The target was the protein component of ribonuclease P from Betaproteobacteria.

Target sequence: MLKTDEFSSVFSLRQQRSNVFFQVYVRPNGLDHPRVGLVVGKKVAKRAVRRNYIKRCVREWFRLNQQQLGGVDYVVRAKLAFTRAQRDEAVTALSALFAKLARCHASSSS

Starting nanobody (the binder), numbered sequentially along the chain: QVQLQESGGGLVQAGGSLRLSCAASGSTDDIYIMGWYRQAPGKEREFVAGIDFFDDIAYADSVKGRFTISRDNDTVYLQMNSLKPEDTAVYYCAAEEFGGDDDDGGIIYWGQGTQVTVSS

In silico complex, binder last:
């Protein structure tokens, strides 16, 4: 299949989960700490100040929760822009994604 | 929606060096891996080198130690040293975009290719 020649198979970027606000890709990294990449495209938020706000919210969540994340790489991609009024809804959606990922890793790795 | 522009190919003698460049333009915010493939006449296209969103790098075994991939924003470079006639091929820049909600890969964009010819 054409998809078997994709870079993703070379770099072992695998599992994803998503909801209306976020998509998260994961892979084991072999380190003793997580790495997080953040993607907020112009099609999601045209103005840089809006994109930077979304990135700051995700970074703050990661900072507060990173001890739970382990030696895994995460790429967090925003799917929908949010304002201060929607911040709690978006952060709750982010937390729910990571809780799902934590349960999947725990049950499938054994 | 992503355009890839390669440059830097040409004719070089064995043992020589070339540096390829690939500039991505358009809707590049969702690209998470860029790199190089090559295709020699009568052969299948093969992976050469790639660099991902975290700057992790992979090389084909045949080029390890001779080629170096690097990235500056949306531009990717391939430094090719100690070139051999077997490296003669069309070199294609490729970029992979994050996929949708399924677990399949994303869309792959291809450049037009740049010819590298290594004479003996």
């Amino acid at each position: 299949m054409l998809k078997t020649d994709e870079f993703s198979s070379v770099f072992s970027l695998r599992q994803q989960r998503s909801n209306v606000f976020f998509q998260v890709y994961v892979r084991p990294n072999g380190l003793d700490h997580p790495r997080v990449g953040l993607v907020v495209g112009k099609k999601v938020a045209k103005r840089a100040v809006r994109r930077n706000y979304i990135k700051r919210c995700v970074r703050e969540w990661f900072r507060l929760n990173q001890q739970q994340l382990g030696g895994v790489d995460y790429v967090v991609r925003a799917k929908l822009a949010f304002t201060r009024a929607q911040r709690d809804e978006a952060v709750t959606a982010l937390s729910a994604l990571f809780a799902k990922l934590a349960r999947c890793h725990a049950s499938s790795s054994s | 929606q992503v355009q890839l522009q390669e440059s830097g190919g040409g004719l070089v003698q064995a043992g020589g060096s070339l540096r390829l460049s690939c500039a991505a333009s358009g809707s590049t915010d969702d690209i998470y891996i860029m790199g190089w493939y090559r295709q020699a006449p009568g052969k299948e296209r093969e992976f050469v080198a790639g660099i991902d969103f975290f700057d992790d790098i992979a090389y084909a075994d045949s080029v390890k130690g001779r080629f170096t991939i690097s990235r500056d924003n949306d531009t990717v470079y391939l430094q090719m040293n100690s070139l051999k006639p077997e490296d003669t091929a069309v070199y294609y820049c490729a970029a992979e975009e994050f996929g949708g909600d399924d677990d399949d890969g994303g869309i792959i964009y291809w450049g037009q290719g740049t010819q590298v010819t290594v004479s003996s």

All structures and binding outcomes described here were computed rather than measured.

## Mutant 1: D101N and D104G

With D101N and D104G in CDR3, predicted affinity was essentially unchanged. Binder D101 had hydrogen-bonded to target Q16 and S18 and formed a salt bridge with K79, while binder D104 had no stable contact. The mutant could not be placed reliably, so why it tolerated the loss of charge was unclear. The starting design remained the running best.

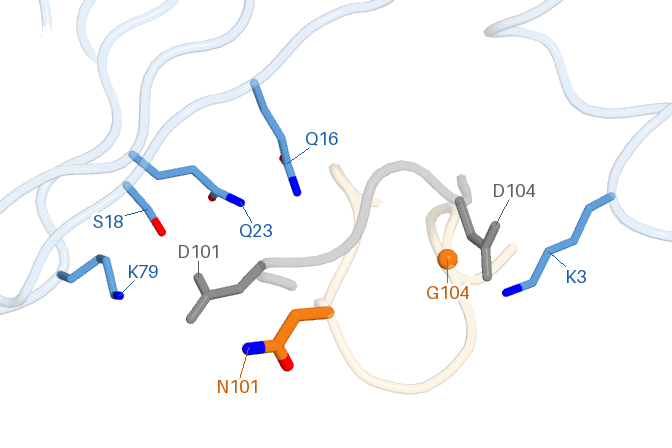
D101N and D104G overlaid on the earlier pose near target Q16, S18 and K79, with old side chains gray, new ones orange and target residues blue. Only one of the repeated predictions is pictured each time, with dashes for its possible hydrogen bonds; the description keeps to bonds found in a majority of the models.

## Mutant 2: I33T and F98R

Computed binding went down with I33T (CDR1) and F98R (CDR3), and both were discarded. Binder I33 had rested against target F7 and F11, and binder F98 against target Y25, V39, V75 and R77. No dependable pose emerged, but polar groups probably suited these largely hydrophobic surfaces poorly, and the arginine may have been repelled by target R77.

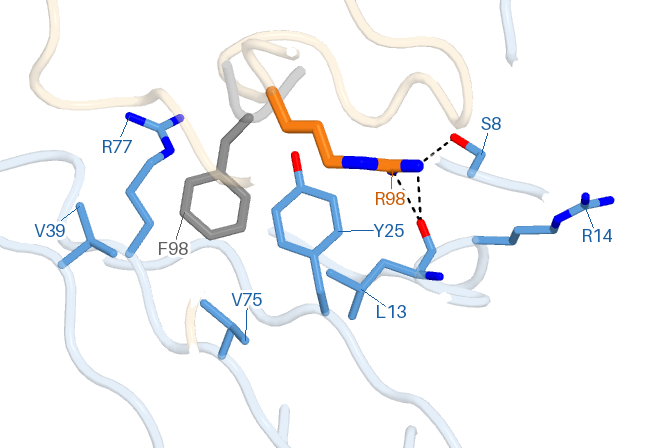
F98R with target Y25, V39, V75 and R77.

## Mutant 3: G100P and G105D

The CDR3 substitutions G100P and G105D left predicted affinity about level, and neither was kept. The backbone of binder G100 had hydrogen-bonded to target Q23, and binder G105 had only grazed target S8. The mutant's pose was too uncertain to show how the stiffer proline and the added charge were accommodated.

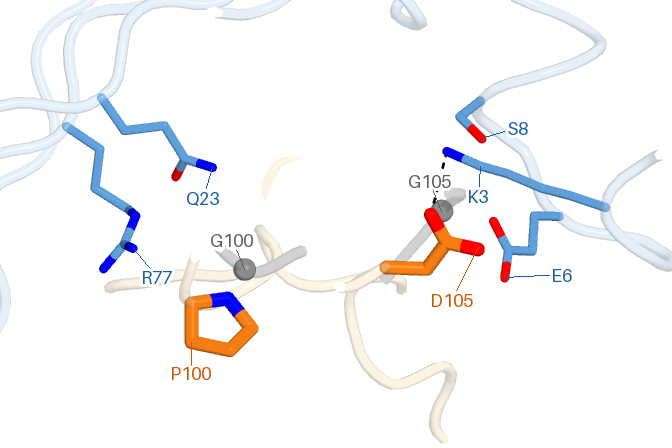
G100P and G105D with target E6, S8, Q23 and R77.

## Mutant 4: Y32E and G105S

Y32E (CDR1) with G105S (CDR3) increased predicted affinity, giving a new running best. Binder Y32 had lain against target L13, whereas the glutamate packed against target R14 and formed a salt bridge with it. Binder S105 only brushed target K3. Elsewhere, binder F53 gained contact with target V75, and binder F98 lost target V39. The new charge pair was a plausible cause, although it was not tested alone.

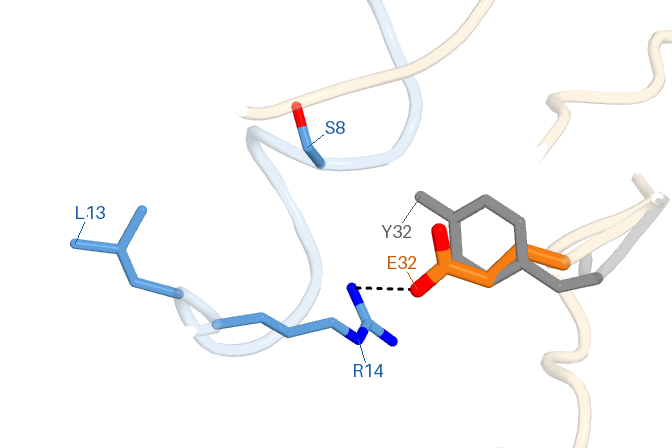
Y32E with target S8, L13 and R14.

## Mutant 5: G50I and F54Q

Predicted affinity was much lower with G50I and F54Q in CDR2, so neither was retained. Binder F54 had covered target R35, V36, G37, D73 and V75, and binder G50 had lightly touched target F11. The new contacts were unresolved. Glutamine may have covered the strands less well than a flat ring, or isoleucine may have crowded target F11.

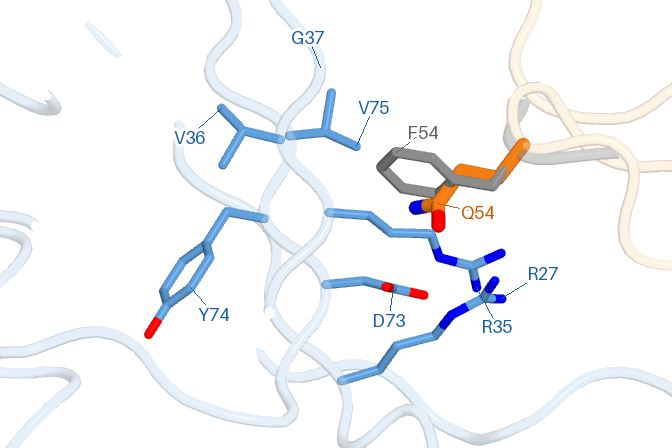
F54Q overlaid on the earlier pose, with target R35, V36, G37, D73 and V75.

## Mutant 6: D52Y and S105V

A mutant carrying D52Y (CDR2) and S105V (CDR3) was less likely to bind, by the model, and was set aside. Binder D52 had packed against target F11 and formed salt bridges with R14 and R27, while binder S105 was peripheral. No pose was reliable, but the inability of tyrosine to pair by charge with the arginines offered a likely explanation.

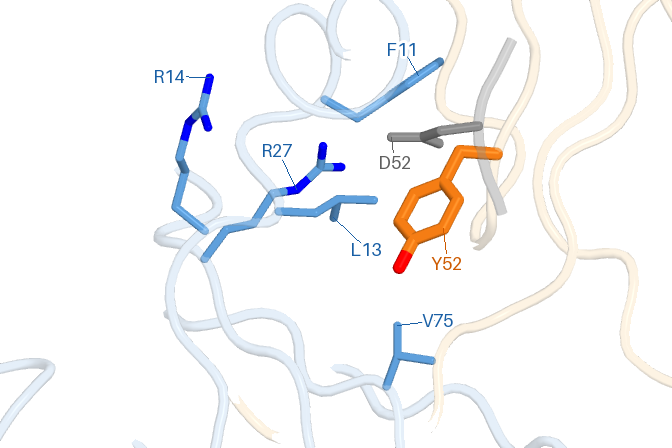
D52Y with target F11, R14 and R27.

## Mutant 7: F98Y and D103T

F98Y and D103T in CDR3 decreased predicted affinity sharply and were dropped. Binder F98 had sat against target Y25, V75 and R77, whereas binder D103 had only skimmed target K3. These contacts did not readily explain so large a change, and the mutant's pose was uncertain. The added hydroxyl may have lacked room or a hydrogen-bond partner.

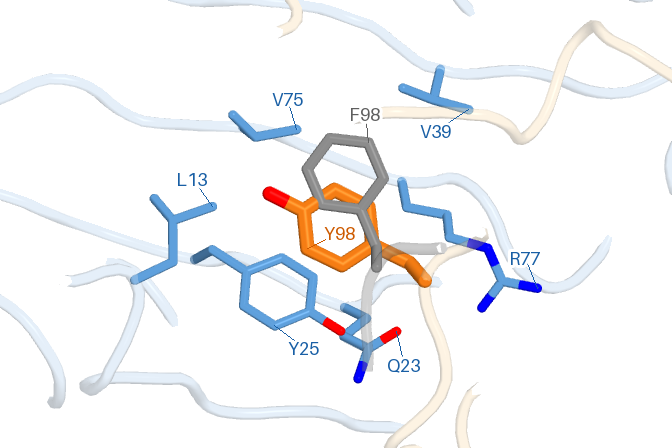
F98Y with target Y25, V75 and R77.

## Mutant 8: D52L and G99N

With D52L (CDR2) and G99N (CDR3), computed binding went down steeply, and the running best stood. Leucine removed the charge that had linked binder D52 to target R14 and R27. The backbone of binder G99 had hydrogen-bonded to target Q23 and Y25, and asparagine might have reshaped this loop. The model gave no clear placement with which to test either idea.

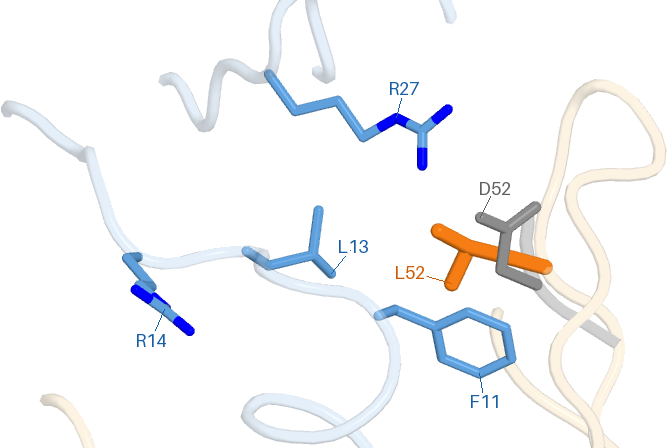
D52L with target F11, R14 and R27.

## Mutant 9: D52L and F53N

Pairing D52L with F53N in CDR2 made the nanobody far less likely to bind, by the model, and the pair was rejected. Binder F53 had packed against target G37, V39 and V75, a nonpolar patch that a small amide would probably cover poorly. The charge of binder D52 was also missing again. The resulting contacts could not be established.

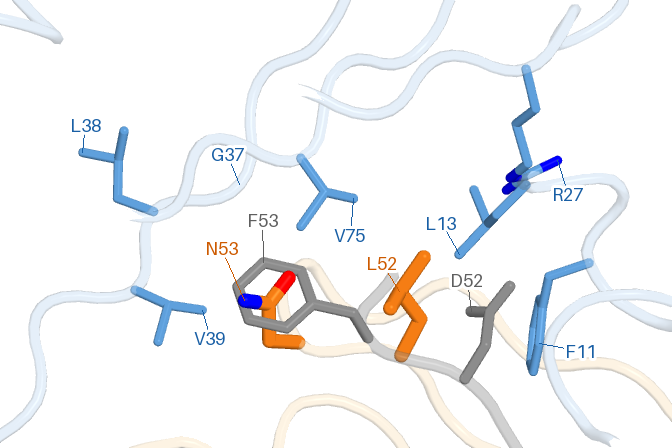
D52L and F53N with target F11, R27, G37, V39 and V75.

## Mutant 10: F53L and D103S

Predicted affinity was lower for F53L (CDR2) with D103S (CDR3), and neither was carried forward. Leucine preserved hydrophobicity but may have spanned target G37, V39 and V75 less fully than the ring of binder F53. Binder D103 had made little contact, although its charge could have mattered near so basic a target. The pose remained undetermined.

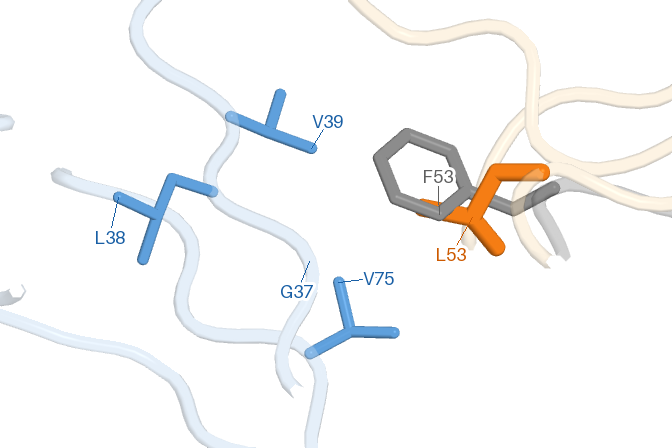
F53L with target G37, V39 and V75.

## Mutant 11: D56F and F98I

D56F (CDR2) and F98I (CDR3) brought a large decrease in predicted affinity and were not adopted. Binder D56 had formed salt bridges with target R27 and R35, despite lying near the like charge of target D73. Phenylalanine could not make these bridges, and branched isoleucine may have fitted target Y25 and V75 less well than binder F98. No trustworthy pose was obtained.

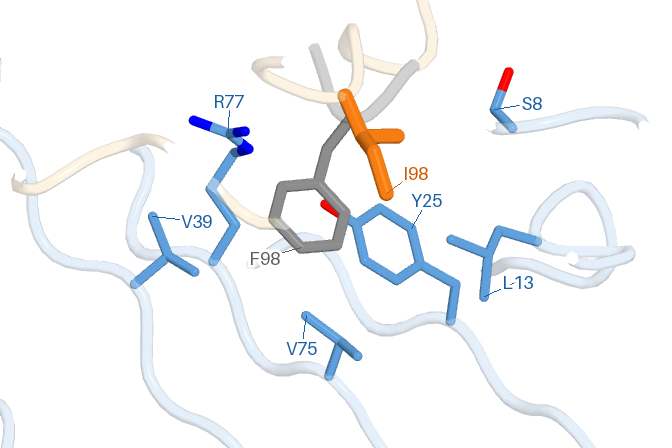
F98I with target Y25, V75 and R77.

## Mutant 12: G99P and D101E

Computed binding went up substantially with G99P and D101E in CDR3, and this mutant became the running best. Binder P99 kept the backbone hydrogen bond to target Y25, lost the one to Q23, and added packing against Y25 and R14. Binder E101 retained its bonds to target S18 and K79 and now also packed against S18, while binder D103 took over the backbone hydrogen bond to target Q16.

Binder D30 and F98 lost contact with target R77, and binder E32 lost its packing on target R14. Proline may have steadied the loop while the longer acid fitted more closely, but their contributions were not separated.

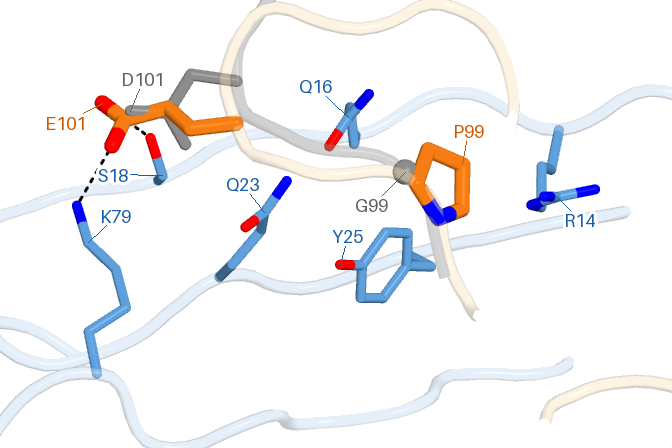
G99P and D101E with target R14, Q16, S18, Y25 and K79.

## Mutant 13: E32D and A94G

Predicted affinity was higher with E32D (CDR1) and A94G (CDR3), and both entered the running best. The shorter binder D32 kept the salt bridge to target R14, while binder G94 largely gave up the alanine's contact with target F7. Binder W110 now packed against target F7, binder E96 against target S8, and binder F98 replaced P99 against target R14. Binder D56 lost its bridge to target R27. The smaller side chains may have let their neighbours settle closer.

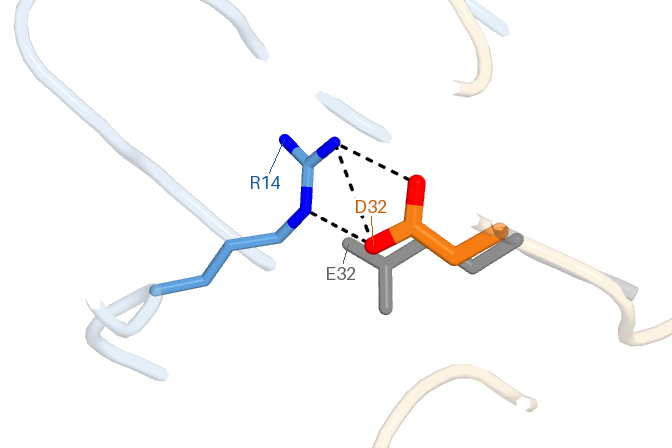
E32D with target R14.

## Mutant 14: D52L and D103N

Combining D52L (CDR2) with D103N (CDR3) left predicted affinity far lower, and both were discarded. Binder D52 had touched target F11 and paired with R27. Binder D103 had bonded to target Q16 through its backbone, which asparagine could also do in principle. Although the pose was unresolved, the recurring decrease with D52L suggested that position 52 needed its acid.

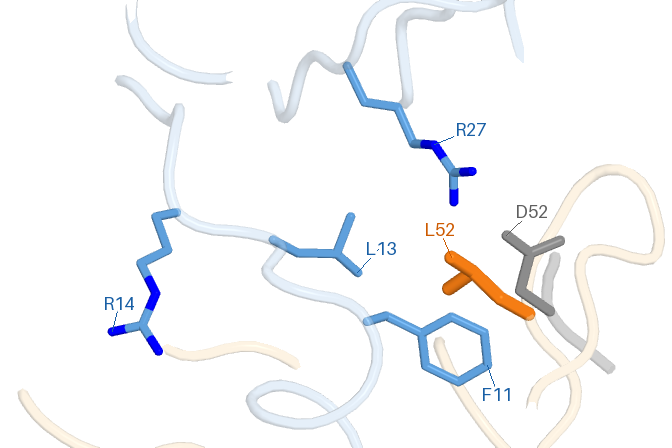
D52L with target F11, R14 and R27.

## Mutant 15: I33Q and I108H

The model rated I33Q (CDR1) with I108H (CDR3) much less likely to bind, leaving the running best unchanged. Binder Q33 still touched target F7 and F11 but no longer S8, and binder H108 lost the isoleucine's packing against target E6. Binder Y37, F47 and E96 also lost a hydrogen bond or packing at target E6, V10 and F7, respectively. The more polar residues apparently loosened the hold on the target helix, which a restored bridge from binder D56 to target R27 did not offset.

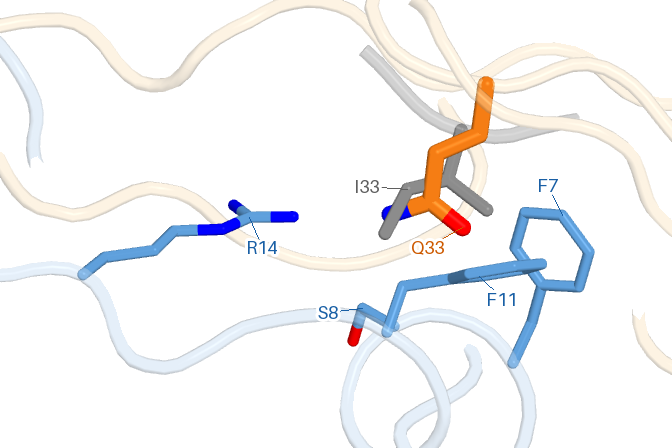
I33Q with target F7, S8 and F11.

## Mutant 16: D52W and F54G

Predicted affinity decreased greatly with D52W and F54G in CDR2, and neither was kept. Tryptophan put a bulky neutral group where binder D52 had paired with target R27, and glycine removed the ring that had covered target R35, V36, G37, D73 and V75. Either could have been responsible, and the mutant had no well-defined placement.

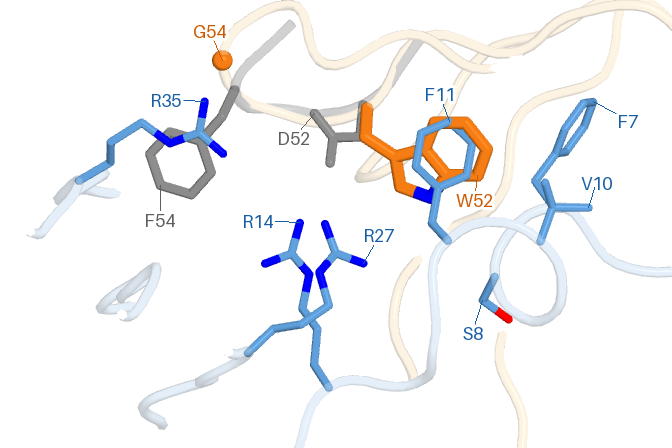
D52W and F54G overlaid on the earlier pose, with target F11, R14, R27 and R35.

## Mutant 17: F54S and G94I

For F54S (CDR2) with G94I (CDR3), computed binding went down markedly, and the mutant was set aside. Serine was probably too small to replace binder F54 on the target strands. Binder G94 had scarcely met target F7, but isoleucine may have obstructed the packing around it. An uncertain pose left both explanations open.

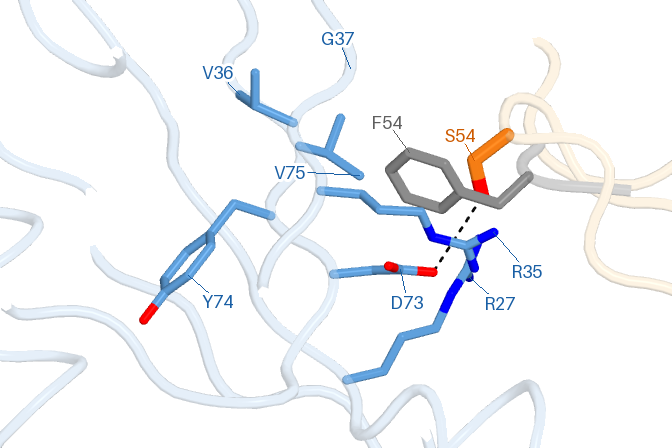
F54S with target R35, V36, G37, D73 and V75.

## Mutant 18: F54M and A95G

F54M (CDR2) and A95G (CDR3) gave a much lower predicted affinity and were not retained. Binder M54 kept contact with target R35, V36 and G37 but lost D73 and V75, while binder position 95 only grazed target F7 before and after. Binder D32 switched from target R14 to R77, and binder D56 regained target R27. Binder D29 lost target G41, and binder F98 lost target R14. A flexible hydrophobic chain seemed an inadequate replacement for the ring, although A95G may have contributed.

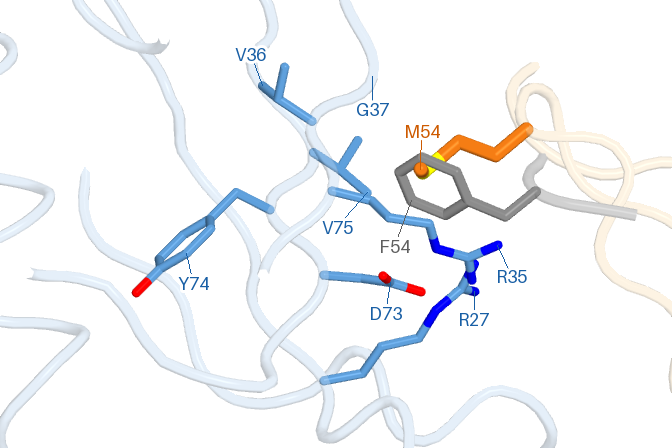
F54M with target R35, V36, G37, D73 and V75.

## Overall best design and target preferences

Mutant 13 was the overall best, differing from the start by Y32D, A94G, G99P, D101E and G105S. Its predicted affinity was much higher than that of the starting design, and its interface was modelled with moderate confidence.

Final sequence: QVQLQESGGGLVQAGGSLRLSCAASGSTDDIDIMGWYRQAPGKEREFVAGIDFFDDIAYADSVKGRFTISRDNDTVYLQMNSLKPEDTAVYYCGAEEFPGEDDDSGIIYWGQGTQVTVSS

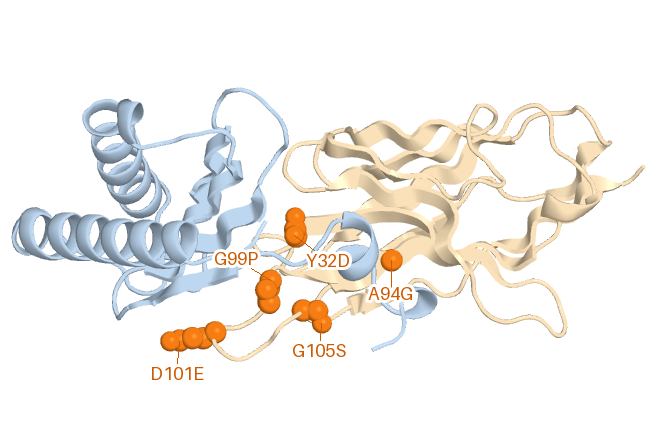
The final complex, with the target pale blue, the binder pale orange and side chains differing from the start as orange spheres.

The predictions favored hydrophobic cover of two target surfaces. Binder I33, Y37, F47, A58 and W110 enclosed the helix bearing target F7, V10 and F11, with little bulk at binder positions 50 and 94. Binder F53, F54 and F98 covered the strands around target Y25, G37, V39 and V75, and every mutant replacing one of these phenylalanines had lower predicted affinity.

Around this core, the model favored acids facing the target's basic residues: binder D30 at target K43, D32 at R14, D52 at R27, D56 at R35 and E101 at K79. It also favored a CDR3 with P99 against target Y25 and backbone hydrogen bonds to target Y25 and Q16.

The predictions argued against polar residues at binder position 33, neutral replacements for binder D52 or D56, and even conservative changes to the three phenylalanines. Because substitutions were always made in pairs, these preferences remained inferences, strongest at positions 52, 54 and 98, where several different replacements gave the same direction of change.